A nanobody against a Pseudomonas terpene synthase

The target is a terpene synthase from Pseudomonas, or possibly one domain of it. Its site is a mostly helical surface that mixes charged, aliphatic and aromatic side chains, and the binder is a 117-residue nanobody. All structures and binding effects described here are computed predictions, not experimental findings.

Target sequence: MWSNVSSEILFIASDLLGWFCCQDNLTDEDCTDPESLERQLRGIYNHAFTPNTTSRQPLAVGLADIIRRAGRLMSPLWKQRVGEQYLAYLAPCLVTLMHRAQGTQPGVEGYESLWQNAGGFQVCLEFIYLAQNIQLPSAVYYSPAWQELRSLALNLLKSVNDLLSFRMMENPDEDIYNLVTHLRHTQGYSPEQAALEVSHRIDQWARRFMSAQTLLPGRLAASGYDERAQERAMLCAQALHDQWRGNIAWHLMAPRYQSVRFAG

Starting binder: QVQLQESGGGLVQPGGSLRLSCAASGFTFRINNMRWYRQAPGEEREFVAFITSILGFTNYADSVKGRFTISRDNGKNTLYLQMNSLKPEDTAVYFCVAEIPFEPWSWGQGTQVTVSS

Predicted structure:
């Protein structure tokens, strides 16, 4: 996945993955009160993204170190974007805790509004720019063309992860933001039927991604970007493509996925 | 279906103020992140402001920091942009934008802001 990057970037990426594992423990084990969780999550954000703050909370210290190391290689603009994506990740954490405390499930509309942001993949995707050593201008980053590619990549990464998680969990219905679980509850699908529907959506999103990727240079040229800007954006688009394609290929080759029987 | 309708645009002198509104329907407004973008004639659409759903954190383009304020009223399903100290370079069509589940973002029709010198 990261085979063509410096060892410093590899260490940063590894630390981020470990950090998310520890973050999951905070939301799953240590907090039963939504107001307390919100304060802790805001504290983590503030320490990582506000200069000269102090914290003894290990997740805050860990995230701040990751952001500092990556930020030295990138820019203040990149750090702002990572902050945006991290904040978007916190809403599903809070809503999950609220539902757990009440013994409820999100409605269809509430689920669909937060699903894409529930796994933290949007934060991880900001690190492709670090790996490519490229900073996209704000006009490109926030353009409809780029945001479409980014949104499709998130759908692909999140949904493939949902298939794997559903297969591997003892109690998959406890994973509130899992698309397989969602379809079973809302459509009355068996586990196999839900997994097949998710696979069909993955195929549709992959085709849309490749089409949007093909159109990207022309859309940037029409907006006045020169060949160098087009090339740099295409390198980042290919990095998005490689992330979700590699994830799908691994999932299809995993022996446990191919042989797993779903409880109906 | 998602619907976003901007209002509050118009003609204003440099140094003046306007408040844009965006009425939203067809989705769960209170948990969706919202944005403002703008586009001047012959130019690309550009980012103006972002507000997160539950936590209410904001980000702004450098060109508008300190002059513009994004806010939301979840009780009225309405997004706002308070624009102060307006300059001729703020002249553009302003678009309300919602992050939509499973899909690319949804865009309003836009409202014209003209700052004439």
């Amino acid at each position: 996945m990261w085979s063509n990057v410096s060892s410093e970037i590899l260490f940063i990426a590894s630390d981020l993955l470990g950090w998310f594992c520890c973050q999951d423990n905070l939301t799953d084990e240590d907090c039963t009160d939504p107001e307390s969780l919100e304060r802790q999550l805001r504290g983590i954000y503030n320490h990582a993204f506000t200069p000269n703050t102090t914290s003894r909370q290990p997740l805050a210290v860990g995230l701040a170190d990751i952001i500092r190391r990556a930020g030295r290689l990138m820019s203040p603009l990149w750090k702002q974007r990572v902050g945006e994506q991290y904040l978007a990740y916190l809403a599903p954490c809070l809503v999950t805790l609220m539902h757990r405390a009440q013994g409820t499930q999100p409605g269809v509309e509430g689920y669909e509004s937060l699903w894409q942001n529930a796994g933290g993949f949007q934060v991880c995707l900001e690190f492709i720019y670090l790996a490519q050593n490229i900073q996209l201008p704000s006009a490109v980053y926030y353009s409809p063309a780029w945001q479409e590619l980014r949104s499709l990549a998130l759908n692909l990464l999140k949904s493939v992860n949902d298939l794997l998680s559903f297969r591997m969990m003892e109690n998959p219905d406890e994973d509130i933001y899992n698309l397989v679980t969602h379809l079973r509850h809302t459509q009355g699908y068996s586990p196999e039927q839900a997994a097949l529907e998710v696979s069909h959506r993955i195929d549709q999103w992959a085709r849309r991604f490749m089409s949007a990727q093909t159109l990207l240079p022309g859309r940037l040229a029409a907006s006045g970007y020169d060949e160098r800007a087009q090339e740099r954006a295409m390198l980042c688009a290919q990095a998005l493509h490689d992330q979700w394609r590699g994830n799908i290929a691994w999932h299809l080759m995993a022996p446990r996925y191919q042989s797993v029987r779903f409880a109906g | 279906q998602v619907q976003l309708q901007e209002s509050g645009g118009g003609l204003v002198q440099p140094g003046g103020s306007l408040r844009l509104s965006c009425a939203a329907s067809g989705f769960t407004f209170r948990i969706n992140n919202m944005r403002w973008y703008r586009q001047a004639p012959g130019e690309e659409r550009e980012f103006v402001a972002f507000i997160t759903s539950i936590l209410g954190f904001t980000n702004y383009a450098d060109s508008v920091k300190g002059r513009f304020t994004i806010s939301r009223d979840n009780g009225k399903n309405t997004l706002y942009l308070q624009m102060n100290s307006l300059k001729p370079e703020d002249t553009a069509v302003y678009f309300c934008v919602a992050e939509i589940p499973f899909e690319p973002w949804s865009w309003g029709q836009g409202t014209q802001v003209t700052v004439s010198s």

Residues are numbered sequentially along each chain, not by an antibody scheme. Initially, the binder's CDR1 loop lies near target E109 and S113, CDR2 near target R42, E84 and L87, and CDR3 near target W115, W205 and R208. Each mutant is made from, and compared with, the best design so far, called the parent sequence.

Modeling suggests that, with L55→Y + P101→G, the binder gains affinity. In CDR2, leucine rested against target R42 and L90; the larger tyrosine reaches target E38 and L94, and its backbone hydrogen-bonds to R42. In CDR3, glycine trades proline's packing for a main-chain hydrogen bond with target E112, perhaps helped by its flexibility and free amide. The pose shifts, and neither mutation can be credited alone. Both are carried forward.

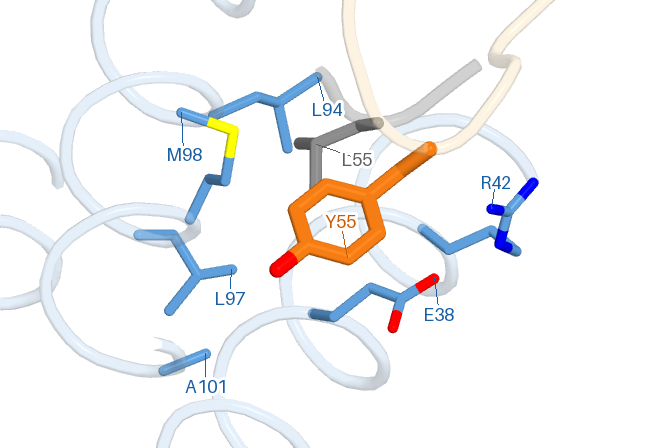
L55→Y near target E38, R42 and L94, with the old binder laid onto the new pose; old side chains are gray, new ones orange and target residues blue. Each close-up shows one of several predicted models, with close polar atoms joined by dashes; a bond that most other predictions lack is treated as absent in the text.

The model suggests that R35→G + Y55→K greatly loosens binding. Glycine cannot keep arginine's salt bridge to target E84, and lysine would bring positive charge near target R42 in place of a ring. Either could be costly, but no reliable pose emerges to show how.

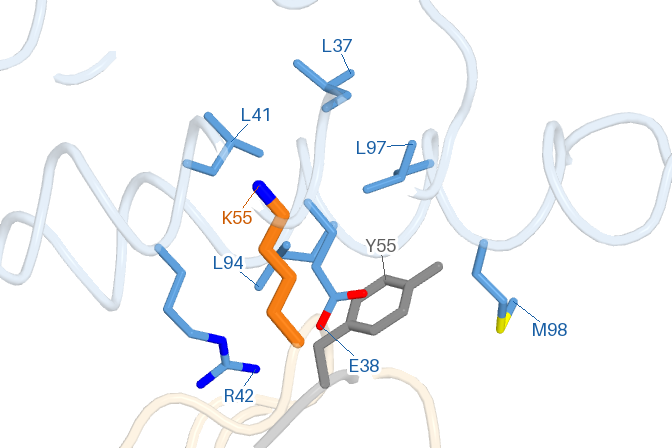
Y55→K laid onto the earlier design's pose, near target E38, R42 and L94.

For T28→D + N33→Y, the predicted call is much worse. Both original residues only graze the target. Aspartate might repel target E109, and tyrosine might crowd target A88 and A91, although the mutant cannot be placed with confidence.

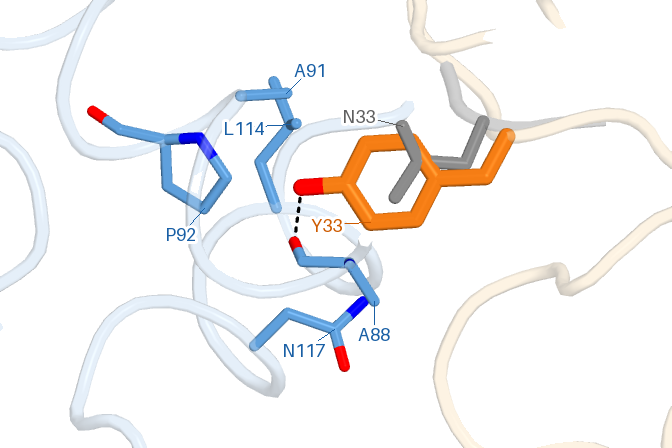
N33→Y beside target A88, A91 and L114.

I31→S + F102→R registers as a large predicted regression, with no dependable pose. Binder I31 touched target G110, while F102 nestled among target E112, W115, L179 and W205. A charged arginine probably suits that largely hydrophobic pocket poorly.

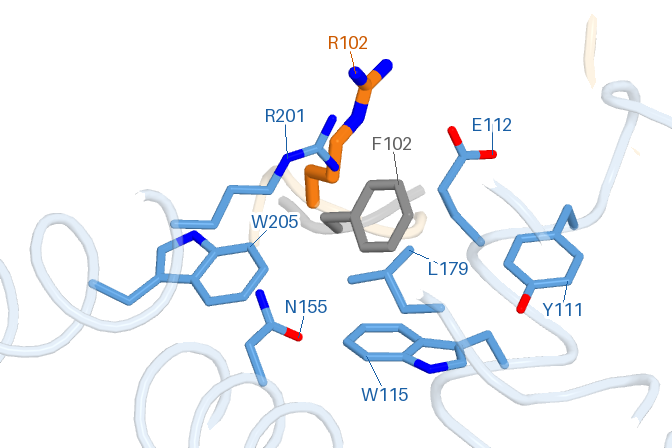
F102→R among target E112, W115, L179 and W205.

Modeling suggests that, with I31→L + E103→D + W105→F, the binder gains a great deal of affinity. Leucine meets target V95 and L114, plausibly better hydrophobic partners than isoleucine had in target G110. Aspartate forms a salt bridge with target R208, where glutamate only brushed target S151. Phenylalanine settles against target Q147, which tryptophan scarcely reached. The pose shifts too, adding hydrogen bonds from binder R35 to target Q147 and from binder Y37 to the backbone of target Y142. The gain belongs to the set, and all three mutations enter the parent sequence.

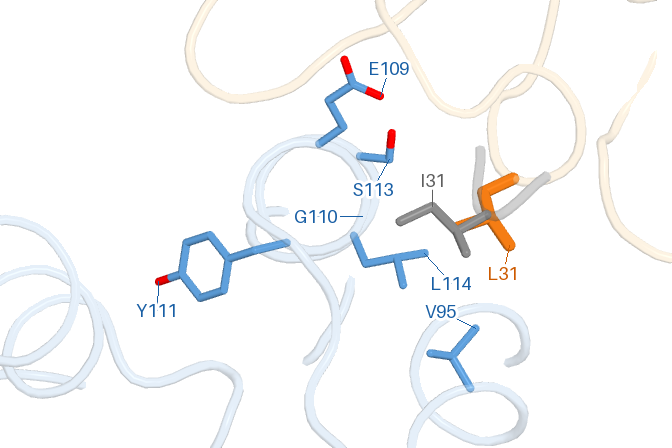
I31→L near target V95, G110 and L114.

The modeled complex suggests that L31→I + G101→A + F102→G loosens binding sharply. Isoleucine lacks the contact with target V95, and alanine exchanges the main-chain bond to target E112 for packing against target S113 and Q116. Glycine at 102 bonds to target S151 but has no ring to offer target Y111, W115 and W205, probably a major loss.

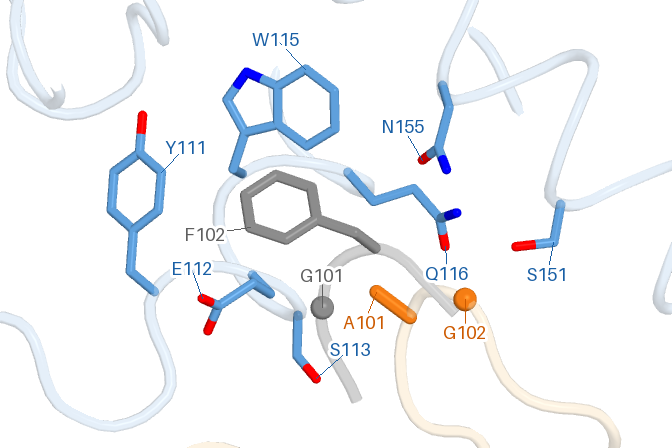
F102→G and G101→A near target E112, W115 and S151.

The computed call on G26→I + N32→S + D103→L is much worse. Position 26, already peripheral, makes no lasting contact, and serine loses asparagine's hydrogen bond to target S113. Leucine cannot form the salt bridge to target R208 and instead lies against target E112, S113 and Q116 in a different pose.

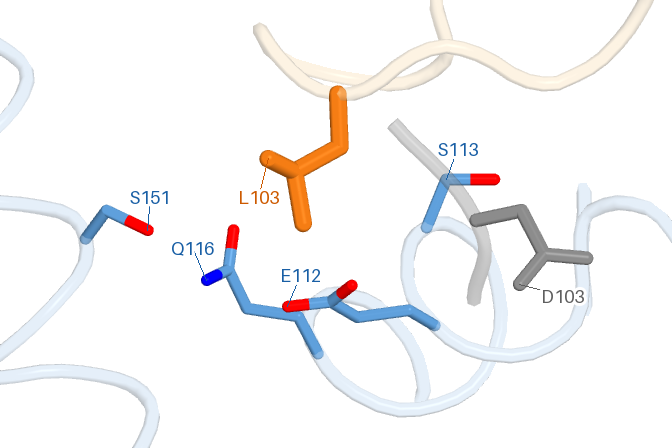
D103→L near target E112, S113 and Q116, with the old binder laid onto the new pose.

T28→S + S53→R + F57→Y registers essentially no predicted change from the parent sequence. Each new side chain adds hydrogen bonding: serine to target E109, arginine to the backbone of target S113, and tyrosine to target Q80 and E84. Packing is lost elsewhere, including that of binder L31 on target V95 and binder Y37 on target Y142, which may cancel the gains. The mutant is not kept.

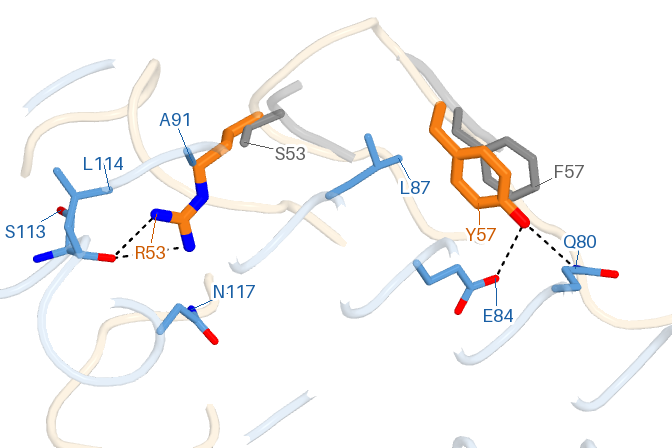
F57→Y and S53→R with target Q80, E84, A91 and S113.

Modeling suggests that, with R35→K + F102→I, the binder loses much of its affinity. Lysine preserves the charge but not the hydrogen bond to target Q147. Isoleucine retains contact with target W115 and the backbone bond to target N155, yet misses target Y111, E112, L179 and W205. Hydrophobicity alone seems insufficient to fill this pocket.

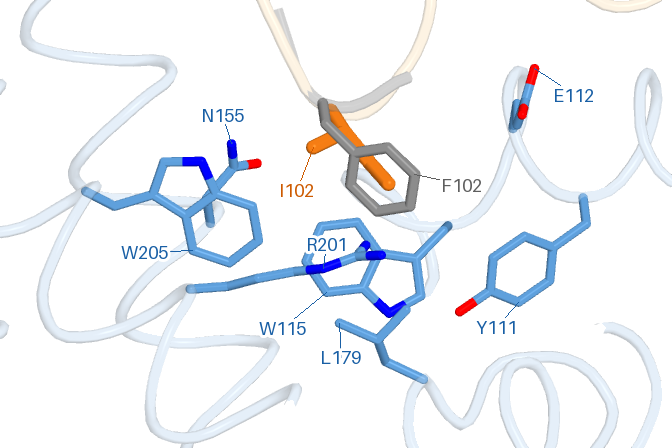
F102→I among target Y111, W115, L179 and W205.

The modeled complex suggests that Y55→I + P104→G loosens binding greatly. Isoleucine stays against target Y45 and L87 but gives up tyrosine's hydrogen bond to target E38 and its packing on target R42. Glycine loses proline's contact with target E148 and may leave CDR3 too mobile.

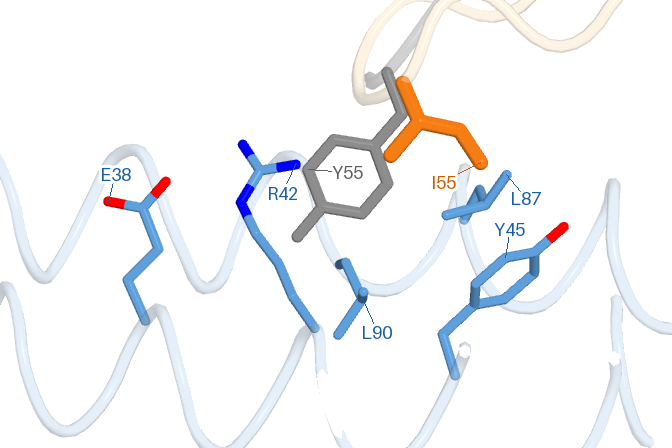
Y55→I beside target E38, R42, Y45 and L87.

For N33→L + F57→Y + F102→A, the predicted call is much worse, and no trustworthy pose is found. Tyrosine at 57 was tolerated in an earlier combination, so suspicion falls on removing the ring that faced target W115 and W205, or on placing leucine near target A88.

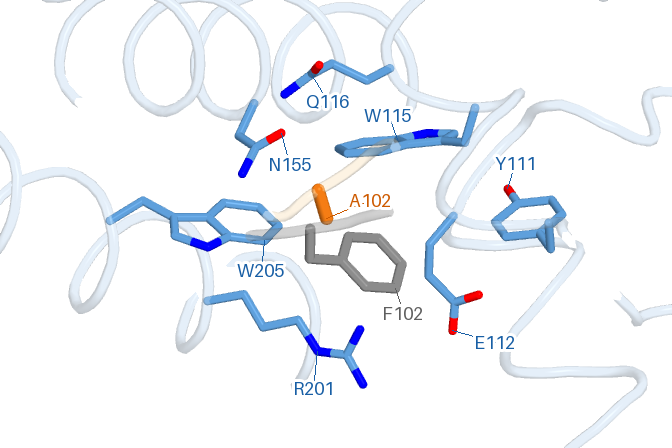
F102→A among target Y111, W115 and W205.

D103→S + F105→Y marks a steep predicted decline from the parent sequence. Serine bonds through its backbone to target S151 but forfeits the salt bridge to target R208. Tyrosine rests on target Q147 as phenylalanine did, making the lost charge the likelier cause, though the pose also shifts.

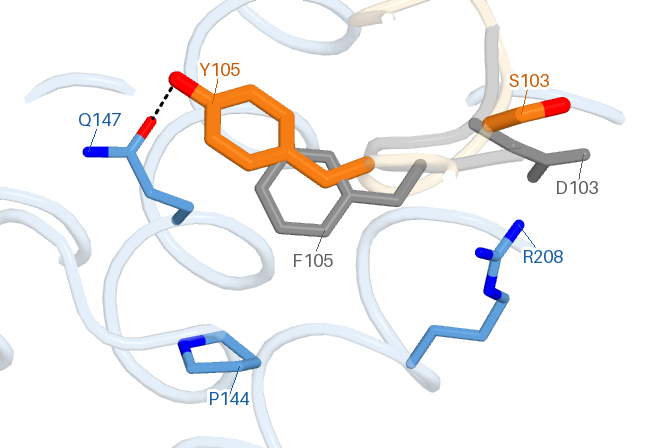
F105→Y and D103→S near target P144, Q147 and R208.

Modeling suggests that, with R35→N + T52→W + S53→D, the binder suffers a large loss of affinity. Asparagine may be too short to keep arginine's bond to target Q147. Binder T52 and S53 only skimmed target L87 and A91, a nonpolar surface where bulk or charge could fit badly. Without a reliable pose, these remain conjectures.

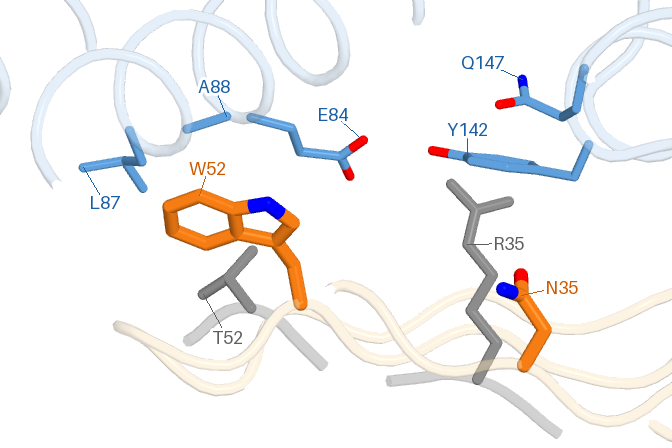
T52→W and R35→N near target E84, L87 and Q147.

The modeled complex suggests that F57→Y + D103→E tightens binding. Tyrosine keeps the ring's packing on target E84 and L87, though not Q80, and glutamate keeps the salt bridge to target R208, so these contacts do not explain the gain. It may arise nearby: binder T52 now meets target L87, and the backbones of binder I100 and G101 bond to target S113 and N155, respectively, while some earlier bonds lapse. Both mutations are carried forward.

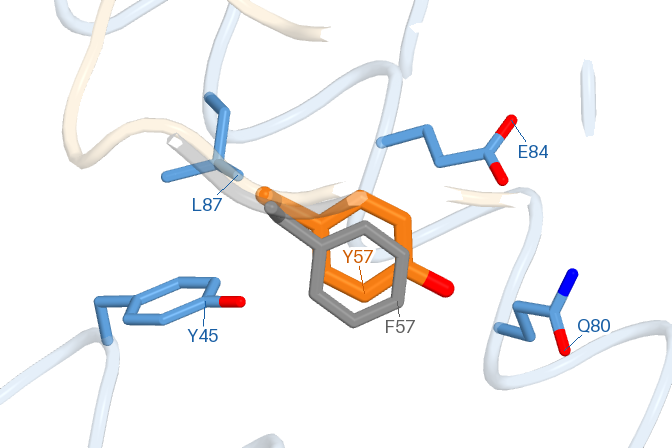
F57→Y beside target Q80, E84 and L87.

The computed call on T28→Y + E99→M + F105→I is much worse. Tyrosine abandons threonine's hydrogen bonds to target E109 and G110 for one to target H99, and leans on target V95 and L114. Methionine, like the glutamate before it, hardly engages, while isoleucine meets target P144 instead of Q147. In the shifted pose, binder Y55 loses target E38 and R42.

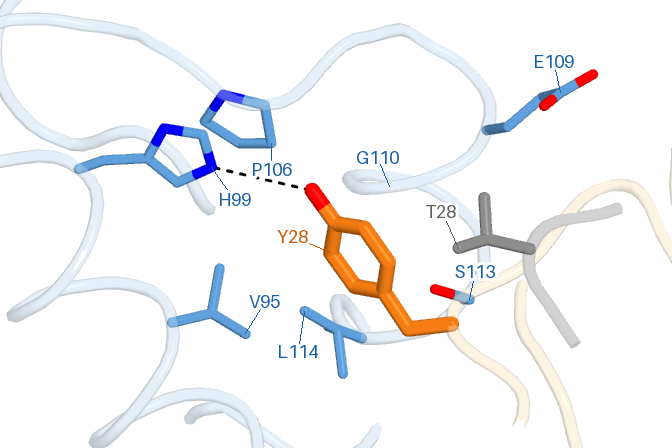
T28→Y near target V95, H99, E109 and L114.

T28→N + F50→R + N59→T registers as a large predicted regression. Arginine turns phenylalanine's packing on target E84 into a salt bridge, but asparagine at 28 loses hold of target E109 and G110. Binder N59 hydrogen-bonded to target Q80, E84 and Y142, and threonine keeps only the bond to E84. The new ion pair apparently cannot repay these losses.

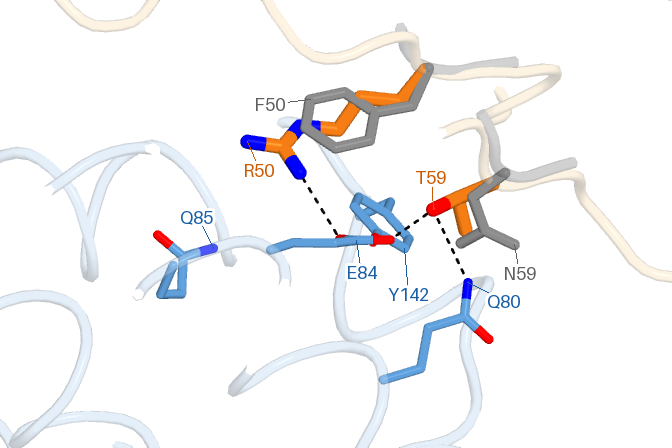
N59→T and F50→R near target Q80, E84 and Y142.

The best design overall carries I31→L + L55→Y + F57→Y + P101→G + W105→F, with position 103 back at its original glutamate. It is predicted to bind far better than the starting binder, through a confidently modeled interface.

Final binder: QVQLQESGGGLVQPGGSLRLSCAASGFTFRLNNMRWYRQAPGEEREFVAFITSIYGYTNYADSVKGRFTISRDNGKNTLYLQMNSLKPEDTAVYFCVAEIGFEPFSWGQGTQVTVSS

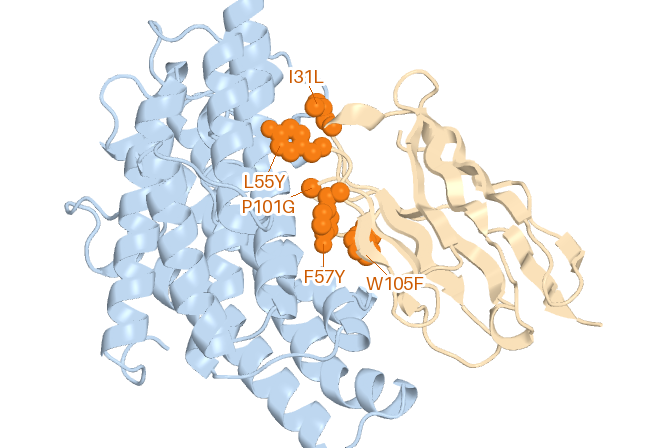
The final complex, with the target pale blue, the binder pale orange and side chains that differ from the start as orange spheres.

Because the mutations all came in groups, the preferences of single positions are inferences. In the binder's CDR3, the predictions favor phenylalanine at 102 for the pocket of target Y111, W115, L179 and W205, and either acidic residue at 103 for target R208. Around them, they favor a flexible glycine at 101, proline at 104 and phenylalanine at 105.

In CDR2, they favor tyrosines at 55 and 57, whose rings cover the mixed surface around target R42, E84 and L87, and a hydrogen-bonding asparagine at 59. In CDR1, they favor a small hydroxyl side chain at 28 for target E109, leucine at 31 for target V95 and L114, and arginine at 35 for target Q147. Aromatic framework residues, never varied here, cover target Y142 and P144.

The predictions disfavor shrinking or charging binder position 102, neutralizing 103 and replacing R35, and more tentatively adding bulk at 33 or 52. A new hydrogen bond or salt bridge appears to be worth little when established contacts are lost along the way.